# Side-chain substitutions in a nanobody against a cysteine-rich CPCC domain-containing protein

A site built from helices and loops, with nonpolar and charged residues side by side, poses a double problem: a binder must fit its shape and also compensate any polar groups that it shields from water. Here the site belongs to a cysteine-rich CPCC domain-containing protein, and the binder is a nanobody.

Target sequence: MKYTCIICGYKTLDGRYDWDICPICFWEDDVLYDGQDSDSPANGGLNISQAQANFMIFGACCLKDRGSVRAPTSQDEKDPDWQPLAEALRLLEEET

Starting nanobody: EVQLVESGGGLVQAGGSLRLSCVASGIDVRTNSMAWYRQPPGNERDWVATIVLKVSAYADSVKGRFTVSRDNAKNTLYLQMNSLEPEDTATYYCWDNNNAIWGQGTLVTVSS

Predicted structure:
Amino acid sequence: MKYTCIICGYKTLDGRYDWDICPICFWEDDVLYDGQDSDSPANGGLNISQAQANFMIFGACCLKDRGSVRAPTSQDEKDPDWQPLAEALRLLEEET
Amino acid sequence: EVQLVESGGGLVQAGGSLRLSCVASGIDVRTNSMAWYRQPPGNERDWVATIVLKVSAYADSVKGRFTVSRDNAKNTLYLQMNSLEPEDTATYYCWDNNNAIWGQGTLVTVSS
């Protein structure tokens, strides 16, 4: 059974909250996720919402990890119940 | 069925410009995270640019030269490429992040 990565929504993890690394977005899963935004010490203090926005922009949780990720394929299963935090969407709606 | 069809590739001299198009069907480019990637000969596919909601973002190597945009009425994503360099030679792919769908690609060759 694969668990959903909270950043990219794909079922890539062998467990949750065990520092497993998502191969799609390179998130190290060190957060006990309950639907609330929080920061992740294993990912340099990056917030869940910012990592989700980052993935939606450049396909990785952090720009420095772009070279370590892989693009999803038709063999990857996205969780139909997963959605990004509202704060992630708000970050994408802000004008610069 | 989701389909992305790229066009507009070709041969162009260094310093020139080219506009790529990606016509989408089965999805709405207005709301999806849409991106351009490129695969130089003998290399892996690299991220170029993304447009999602009000954000446009670019790889450092193309910033200031390339512009991503969309025409929602035509359900089409564009990549305007200016000041082209030989290093921009690649097959360019349209990507829909929401559905994990690639287009078939369009070849851009920049000659010196």
């Amino acid at each position: 059974m694969k668990y959903t990565c909270i950043i990219c929504g794909y079922k890539t993890l062998d467990g949750r909250y065990d520092w497993d690394i998502c191969p799609i977005c390179f998130w190290e899963d060190d957060v006990l996720y309950d639907g609330q935004d929080s920061d992740s010490p294993a990912n340099g203090g990056l917030n869940i919402s910012q990592a989700q926005a980052n993935f939606m922009i450049f396909g990785a949780c952090c720009l420095k990890d772009r070279g370590s990720v892989r693009a999803p394929t038709s063999q990857d299963e996205k969780d139909p119940d997963w959605q990004p935090l509202a704060e992630a969407l708000r970050l994408l709606e802000e004008e610069t | 069925e989701v389909q992305l069809v790229e066009s507009g590739g070709g041969l162009v001299q260094a310093g020139g410009s080219l506009r790529l198009s990606c016509v989408a069907s089965g999805i709405d480019v207005r709301t999806n995270s849409m991106a351009w990637y490129r695969q130089p000969p003998g290399n892996e596919r690299d991220w170029v640019a993304t447009i999602v909601l009000k954000v446009s973002a670019y790889a450092d190597s193309v910033k200031g030269r390339f512009t991503v945009s969309r025409d929602n009425a035509k359900n089409t994503l564009y990549l305007q490429m200016n000041s082209l360099e030989p290093e921009d030679t690649a097959t360019y792919y349209c990507w829909d992040n929401n559905n994990a769908i690639w287009g078939q690609g369009t070849l851009v060759t920049v000659s010196s």

Numbering is sequential along each chain and follows no antibody scheme. All structures and outcomes come from computation, with none measured in the laboratory. Each step modifies the working design, the best nanobody up to that point.

## Leu53 to Phe

The starting nanobody has no reliably modelled binding position, so its CDR2 residue Leu53 has no assigned partners. With Phe there, predicted binding is weaker. The variant cannot be placed either, and no contacts explain the difference.

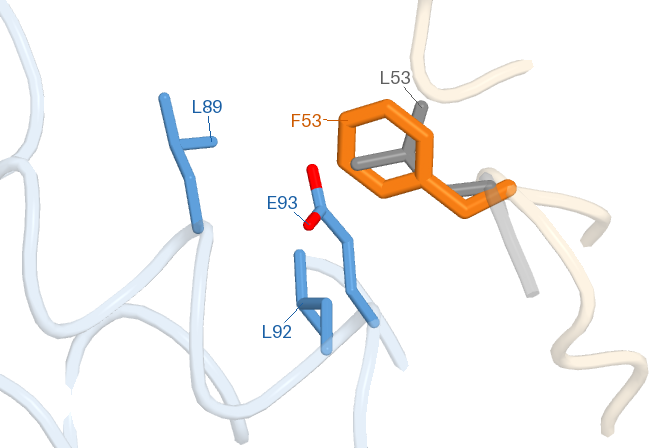
Leu53 to Phe beside target Leu89, Leu92 and Glu93, with the old side chain gray, the new one orange and target residues blue. Each close-up shows one of several predicted models, with close polar atoms joined by dashes; the text follows the consensus of the predictions, so the two can differ.

## Ala59 to Pro

Pro replaces binder Ala59, another CDR2 residue without defined contacts. Predicted binding is essentially unchanged. The placement remains uncertain, and the starting sequence stays the working design.

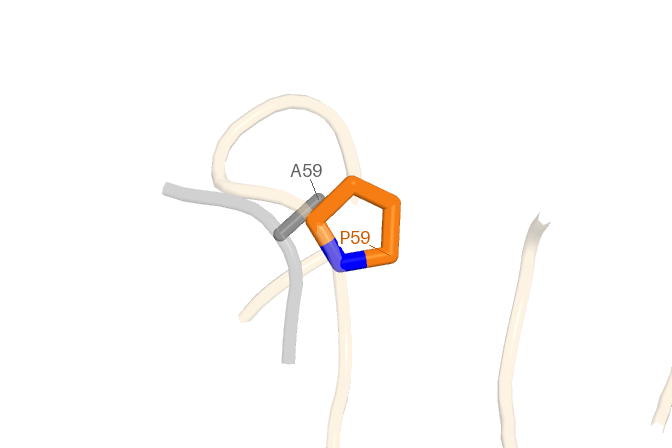
Ala59 to Pro, with no target residue near enough to draw.

## Leu53 to Ile, Ala57 to Gly and Asn97 to Arg

This step combines Leu53 to Ile and Ala57 to Gly in CDR2 with Asn97 to Arg in CDR3, all at positions without established partners. The result is a far better predicted binder and becomes the working design.

An interface now emerges. Binder Arg97 hydrogen-bonds to the backbone of target Phe55, Met56 and Ile57 and rests against Phe55 and Met56. Its guanidinium group plausibly suits carbonyl oxygens exposed at the end of this helix. Binder Ile53 lies against target Leu92 and Glu93, while Gly57 only grazes target Ile57. The step does not separate the three contributions.

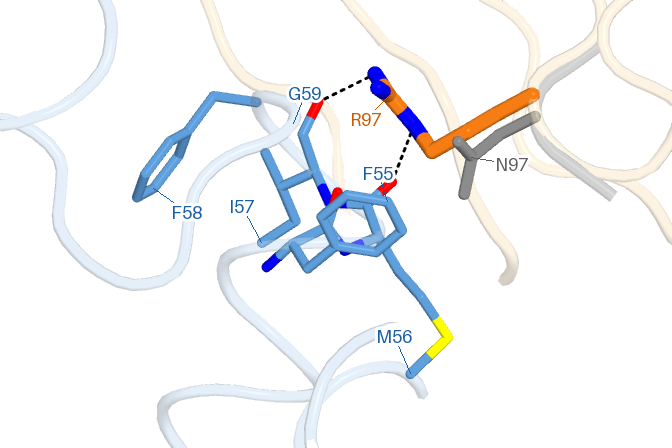
Asn97 to Arg beside target Phe55 through Gly59.

## Val52 to Tyr

Binder Val52, in CDR2, sits against target Ile57 and Leu92. Substituting Tyr is expected to hurt greatly. The complex loses its defined arrangement, probably because the ring is too large for the space beside these nonpolar residues.

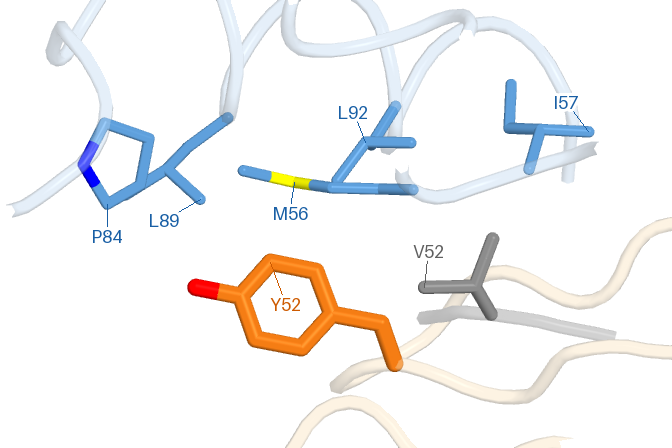
Val52 to Tyr with target Met56, Ile57, Pro84, Leu89 and Leu92.

## Arg97 to Lys

Lys replaces binder Arg97, which hydrogen-bonds to the target backbone from Phe55 to Ile57. The modelled interaction gets much weaker, and no dependable placement remains. Positive charge alone appears insufficient: a single ammonium group cannot reproduce the broad, planar array of donors in Arg.

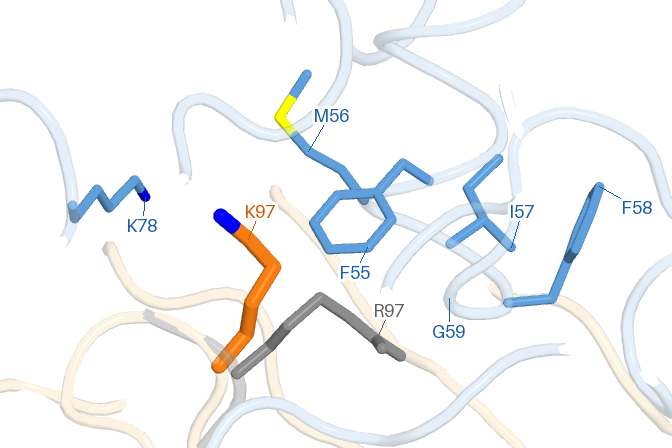
Arg97 to Lys, overlaid on the working design's pose, with target Phe55 through Gly59 and Lys78.

## Ile53 to Val

Binder Ile53, which touches target Leu92 and Glu93, is shortened to Val. Predicted binding is far weaker, and the nanobody's position becomes uncertain. Both residues are beta-branched, so the extra carbon of Ile likely supplies needed packing.

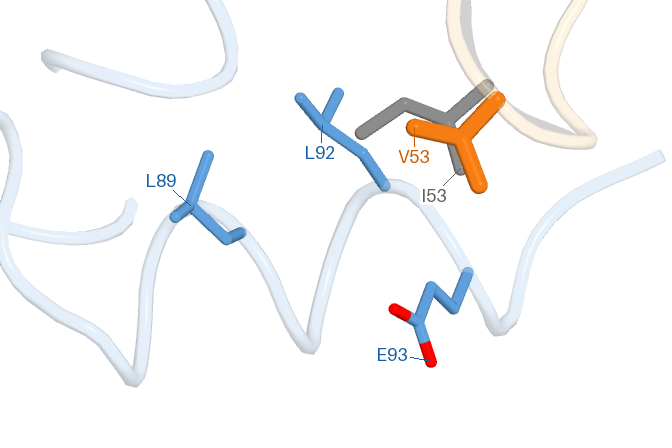
Ile53 to Val near target Leu89, Leu92 and Glu93.

## Ile53 to Leu, Lys54 to Gly and Arg97 to Leu

Leu replaces both binder Ile53, next to target Leu92 and Glu93, and Arg97, at target Phe55 to Ile57. Gly replaces binder Lys54, which shares a backbone hydrogen bond with target Leu92 and touches Glu93 and Glu95. This is a much poorer predicted binder, with no settled orientation. Loss of the Arg donors could suffice, although the CDR2 changes may contribute.

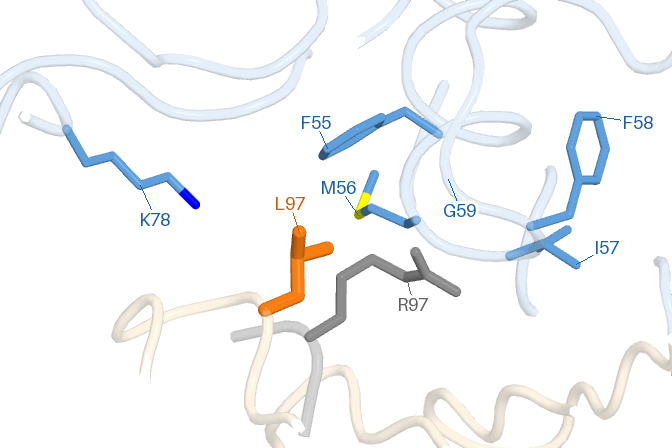
Arg97 to Leu with target Phe55 through Gly59 and Lys78.

## Val29 to Leu

Binder Val29, in CDR1, makes no persistent contact with the target. Changing it to Leu is expected to hurt.

Leu29 also finds no lasting partner, but contacts shift elsewhere. Binder Arg97 loses its hydrogen bond to target Ile57 and gains one from its own backbone to Lys78. Binder Ala100 leaves target Pro72, while Trp102 engages target Ala71 and Pro72. The effect is probably indirect, through altered loop packing.

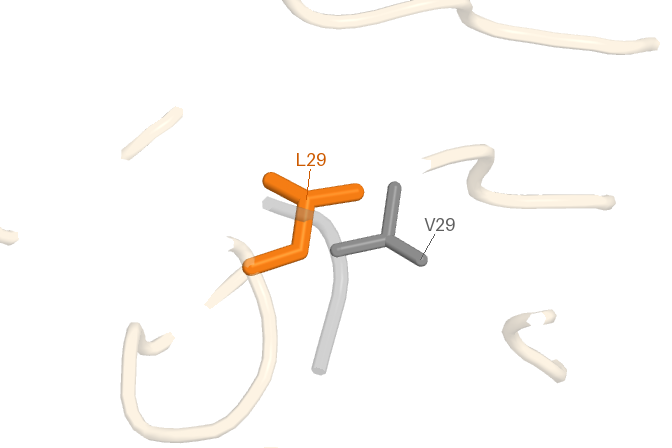
Val29 to Leu, with no target residue within drawing range.

## Ser33 to Phe, Ile53 to Trp and Trp95 to Arg

Binder Ser33, a CDR1 residue hydrogen-bonded to the backbone of target Met56, becomes Phe. Binder Ile53, against target Leu92 and Glu93, becomes Trp, and CDR3's Trp95, against target Ala71 and Pro72, becomes Arg. The modelled interaction gets far weaker, leaving no trustworthy geometry. Crowding and lost nonpolar contact are both plausible, but no single substitution can be blamed.

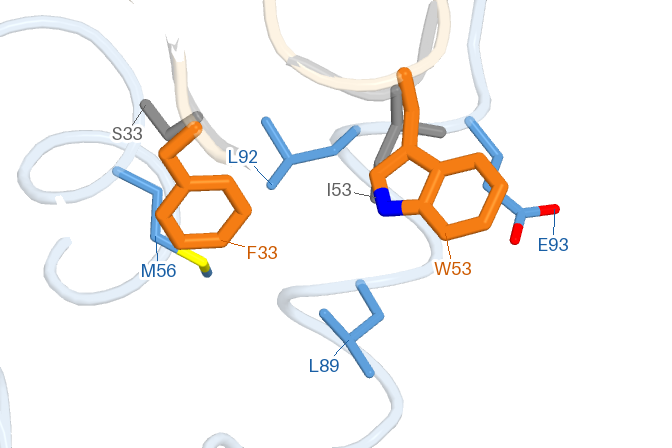
Ile53 to Trp and Ser33 to Phe, overlaid on the working design's pose, with target Met56, Leu89, Leu92 and Glu93.

## Gly57 to Leu, Arg97 to Ile and Ala100 to Trp

Leu replaces binder Gly57, which brushes target Ile57, and Ile replaces Arg97, the donor to the target backbone. Trp replaces CDR3's Ala100, which touches target Pro72. Predicted binding is much weaker, and the complex is poorly defined. An Ile side chain cannot donate hydrogen bonds, and the two enlarged residues may add crowding.

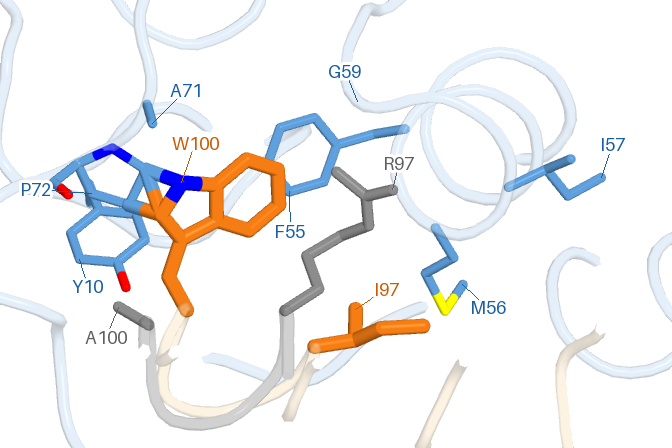
Arg97 to Ile and Ala100 to Trp among target residues including Tyr10, Phe55, Met56, Ala71 and Pro72.

## Ser33 to Trp

Binder Ser33, hydrogen-bonded to the backbone of target Met56, now changes alone, to Trp. The variant is a far poorer predicted binder and cannot be placed reliably. The substitution removes the hydroxyl and probably adds more bulk than fits against the helix.

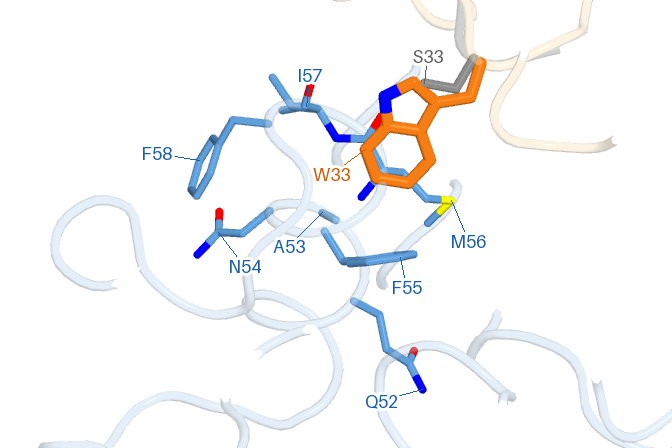
Ser33 to Trp, overlaid on the working design's pose, with target Gln52 through Phe58.

## Asn98 to Thr

Binder Asn98, in CDR3, has no consistent target partner. With Thr in its place, predicted binding is weaker. The Thr98 backbone hydrogen-bonds to target Lys78 and binder Trp102 reaches target Ala71, but binder Ala100 loses target Pro72. As with Val29 to Leu, the new contacts may reflect a less favorable seating of CDR3.

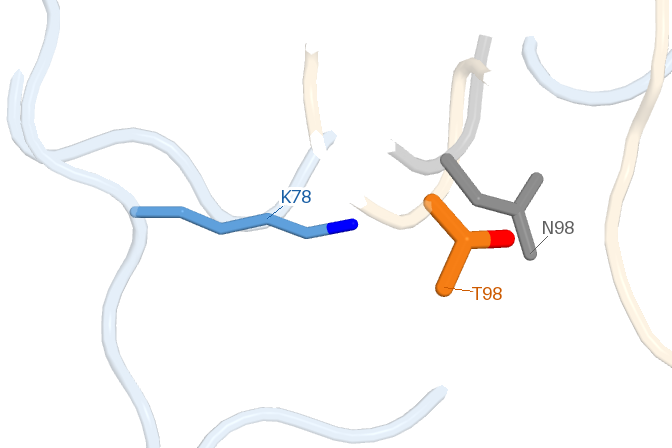
Asn98 to Thr beside target Lys78.

## Ala59 to Pro in the Ile53, Gly57, Arg97 background

Binder Ala59, which has no stable contact with the target, is again changed to Pro. The modelled interaction gets stronger, and Pro59 joins the working design.

Pro59 has no steady partner either, so contacts do not explain the gain. Its ring may stiffen the backbone at the end of CDR2, which might matter only once that loop has a defined place on the target. That would fit its neutral result earlier.

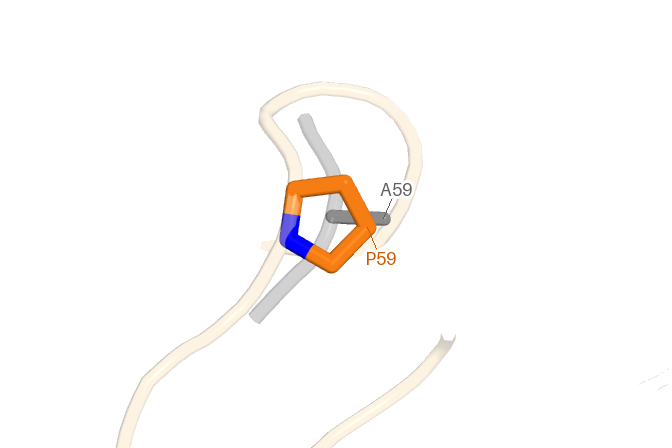
Ala59 to Pro, with no target residue close enough to show.

## Val55 to Thr

Binder Val55, in CDR2, nestles against target Ile57 and Leu92. Substituting Thr is expected to help, and it is carried forward.

Thr55 keeps both contacts, adds a backbone-to-backbone hydrogen bond with target Leu92, and hydrogen-bonds through its side chain to the backbone of Leu92 and Glu94. Thr has nearly the shape of Val, so it likely satisfies these polar groups without disturbing the packing.

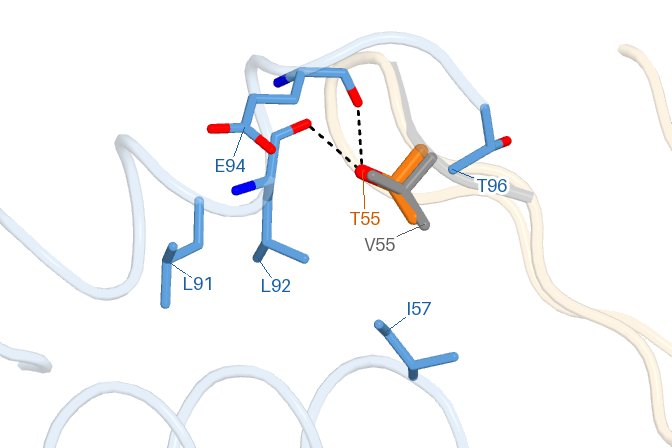
Val55 to Thr with target Ile57, Leu91, Leu92, Glu94 and Thr96.

## Arg97 to Tyr

Tyr takes the place of binder Arg97 at the backbone of target Phe55, Met56 and Ile57. Predicted binding is far weaker, with no clear docking arrangement. Although large and planar, Tyr has only a hydroxyl to donate and probably cannot bridge the same carbonyls.

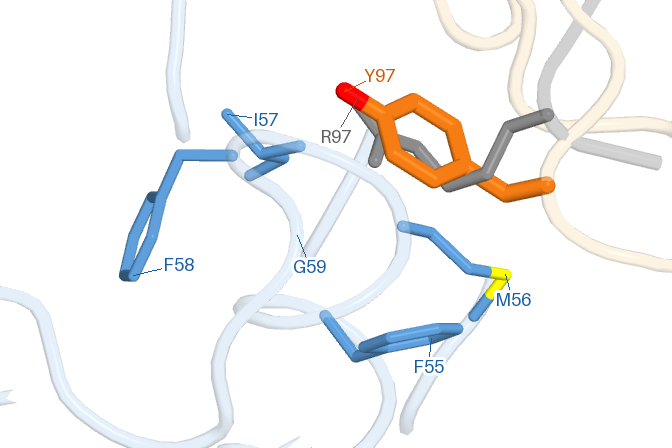
Arg97 to Tyr beside target Phe55 through Gly59.

## Thr55 to Ile

Binder Thr55 touches target Ile57 and Leu92 and hydrogen-bonds to the backbone of Leu92 and Glu94. Replacing it with Ile gives a much poorer predicted binder.

Ile55 retains the packing but none of the hydrogen bonds. Binder Trp102 gains contact with target Ala71, while Trp95 loses it. Binder Lys54 also leaves target Glu95, and Arg97 loses its bond to target Ile57. The missing hydroxyl and added bulk may together shift the whole interface.

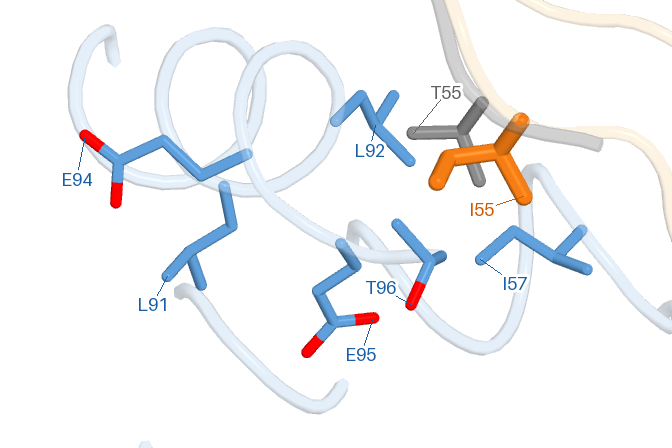
Thr55 to Ile among target residues including Ile57, Leu92, Glu94 and Glu95.

## Ser33 to Arg, Trp95 to Phe and Arg97 to Lys

Binder Ser33 and Arg97, both bonded to the target backbone around Met56, become Arg and Lys respectively. Binder Trp95, against target Ala71 and Pro72, becomes Phe. The modelled interaction gets much weaker and loses its defined geometry. Arg97 to Lys alone does likewise, so the other substitutions fail to rescue it, and their own effects are unresolved.

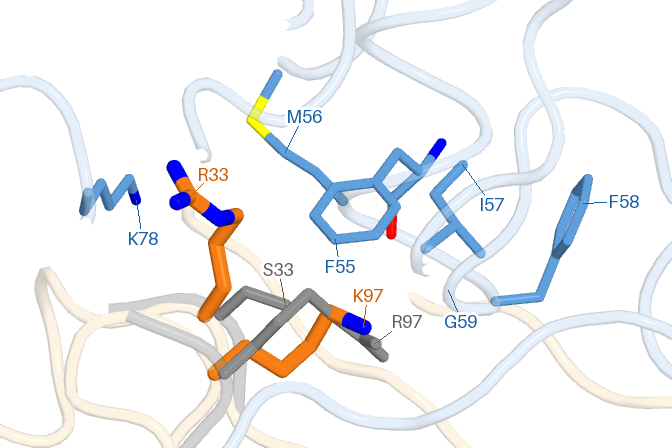
Arg97 to Lys and Ser33 to Arg, overlaid on the working design's pose, with target Phe55 through Gly59 and Lys78.

## The resulting design and the target's preferences

The best design overall is: EVQLVESGGGLVQAGGSLRLSCVASGIDVRTNSMAWYRQPPGNERDWVATIVIKTSGYPDSVKGRFTVSRDNAKNTLYLQMNSLEPEDTATYYCWDRNNAIWGQGTLVTVSS

It carries Leu53 to Ile, Val55 to Thr, Ala57 to Gly, Ala59 to Pro and Asn97 to Arg. Its predicted binding is far stronger than that of the start, although confidence in the modelled interface is moderate.

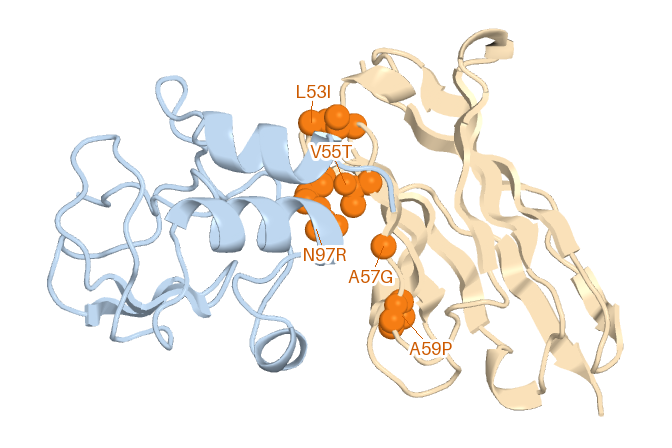
The whole final complex, with the target pale blue, the binder pale orange and side chains that differ from the start as orange spheres.

The predictions favor hydrogen bonds to the target backbone near two helix ends, supported by closely fitted packing. At target Phe55 to Ile57, they favor Arg at binder position 97 and the small Ser at 33. Around target Leu92, they favor Val at binder position 52, Ile at 53 and Thr at 55. Binder Pro59 appears to help indirectly, while Gly57 is never tested alone.

Other modelled contacts also lack individual tests. Binder Trp95 and Ala100 cover target Pro72, and binder Trp47 and Thr50 hydrogen-bond to the backbone of target Ile57. Binder Asp46 and Lys54 form salt bridges with target Arg66 and Glu93, respectively.

In the binder, the predictions disfavor replacing Arg97, even with Lys, putting large aromatic rings at 33 or 52, shortening Ile53, and giving up the hydroxyl at 55. They also disfavor Leu29 and Thr98, which add peripheral contacts at the expense of existing CDR3 contacts.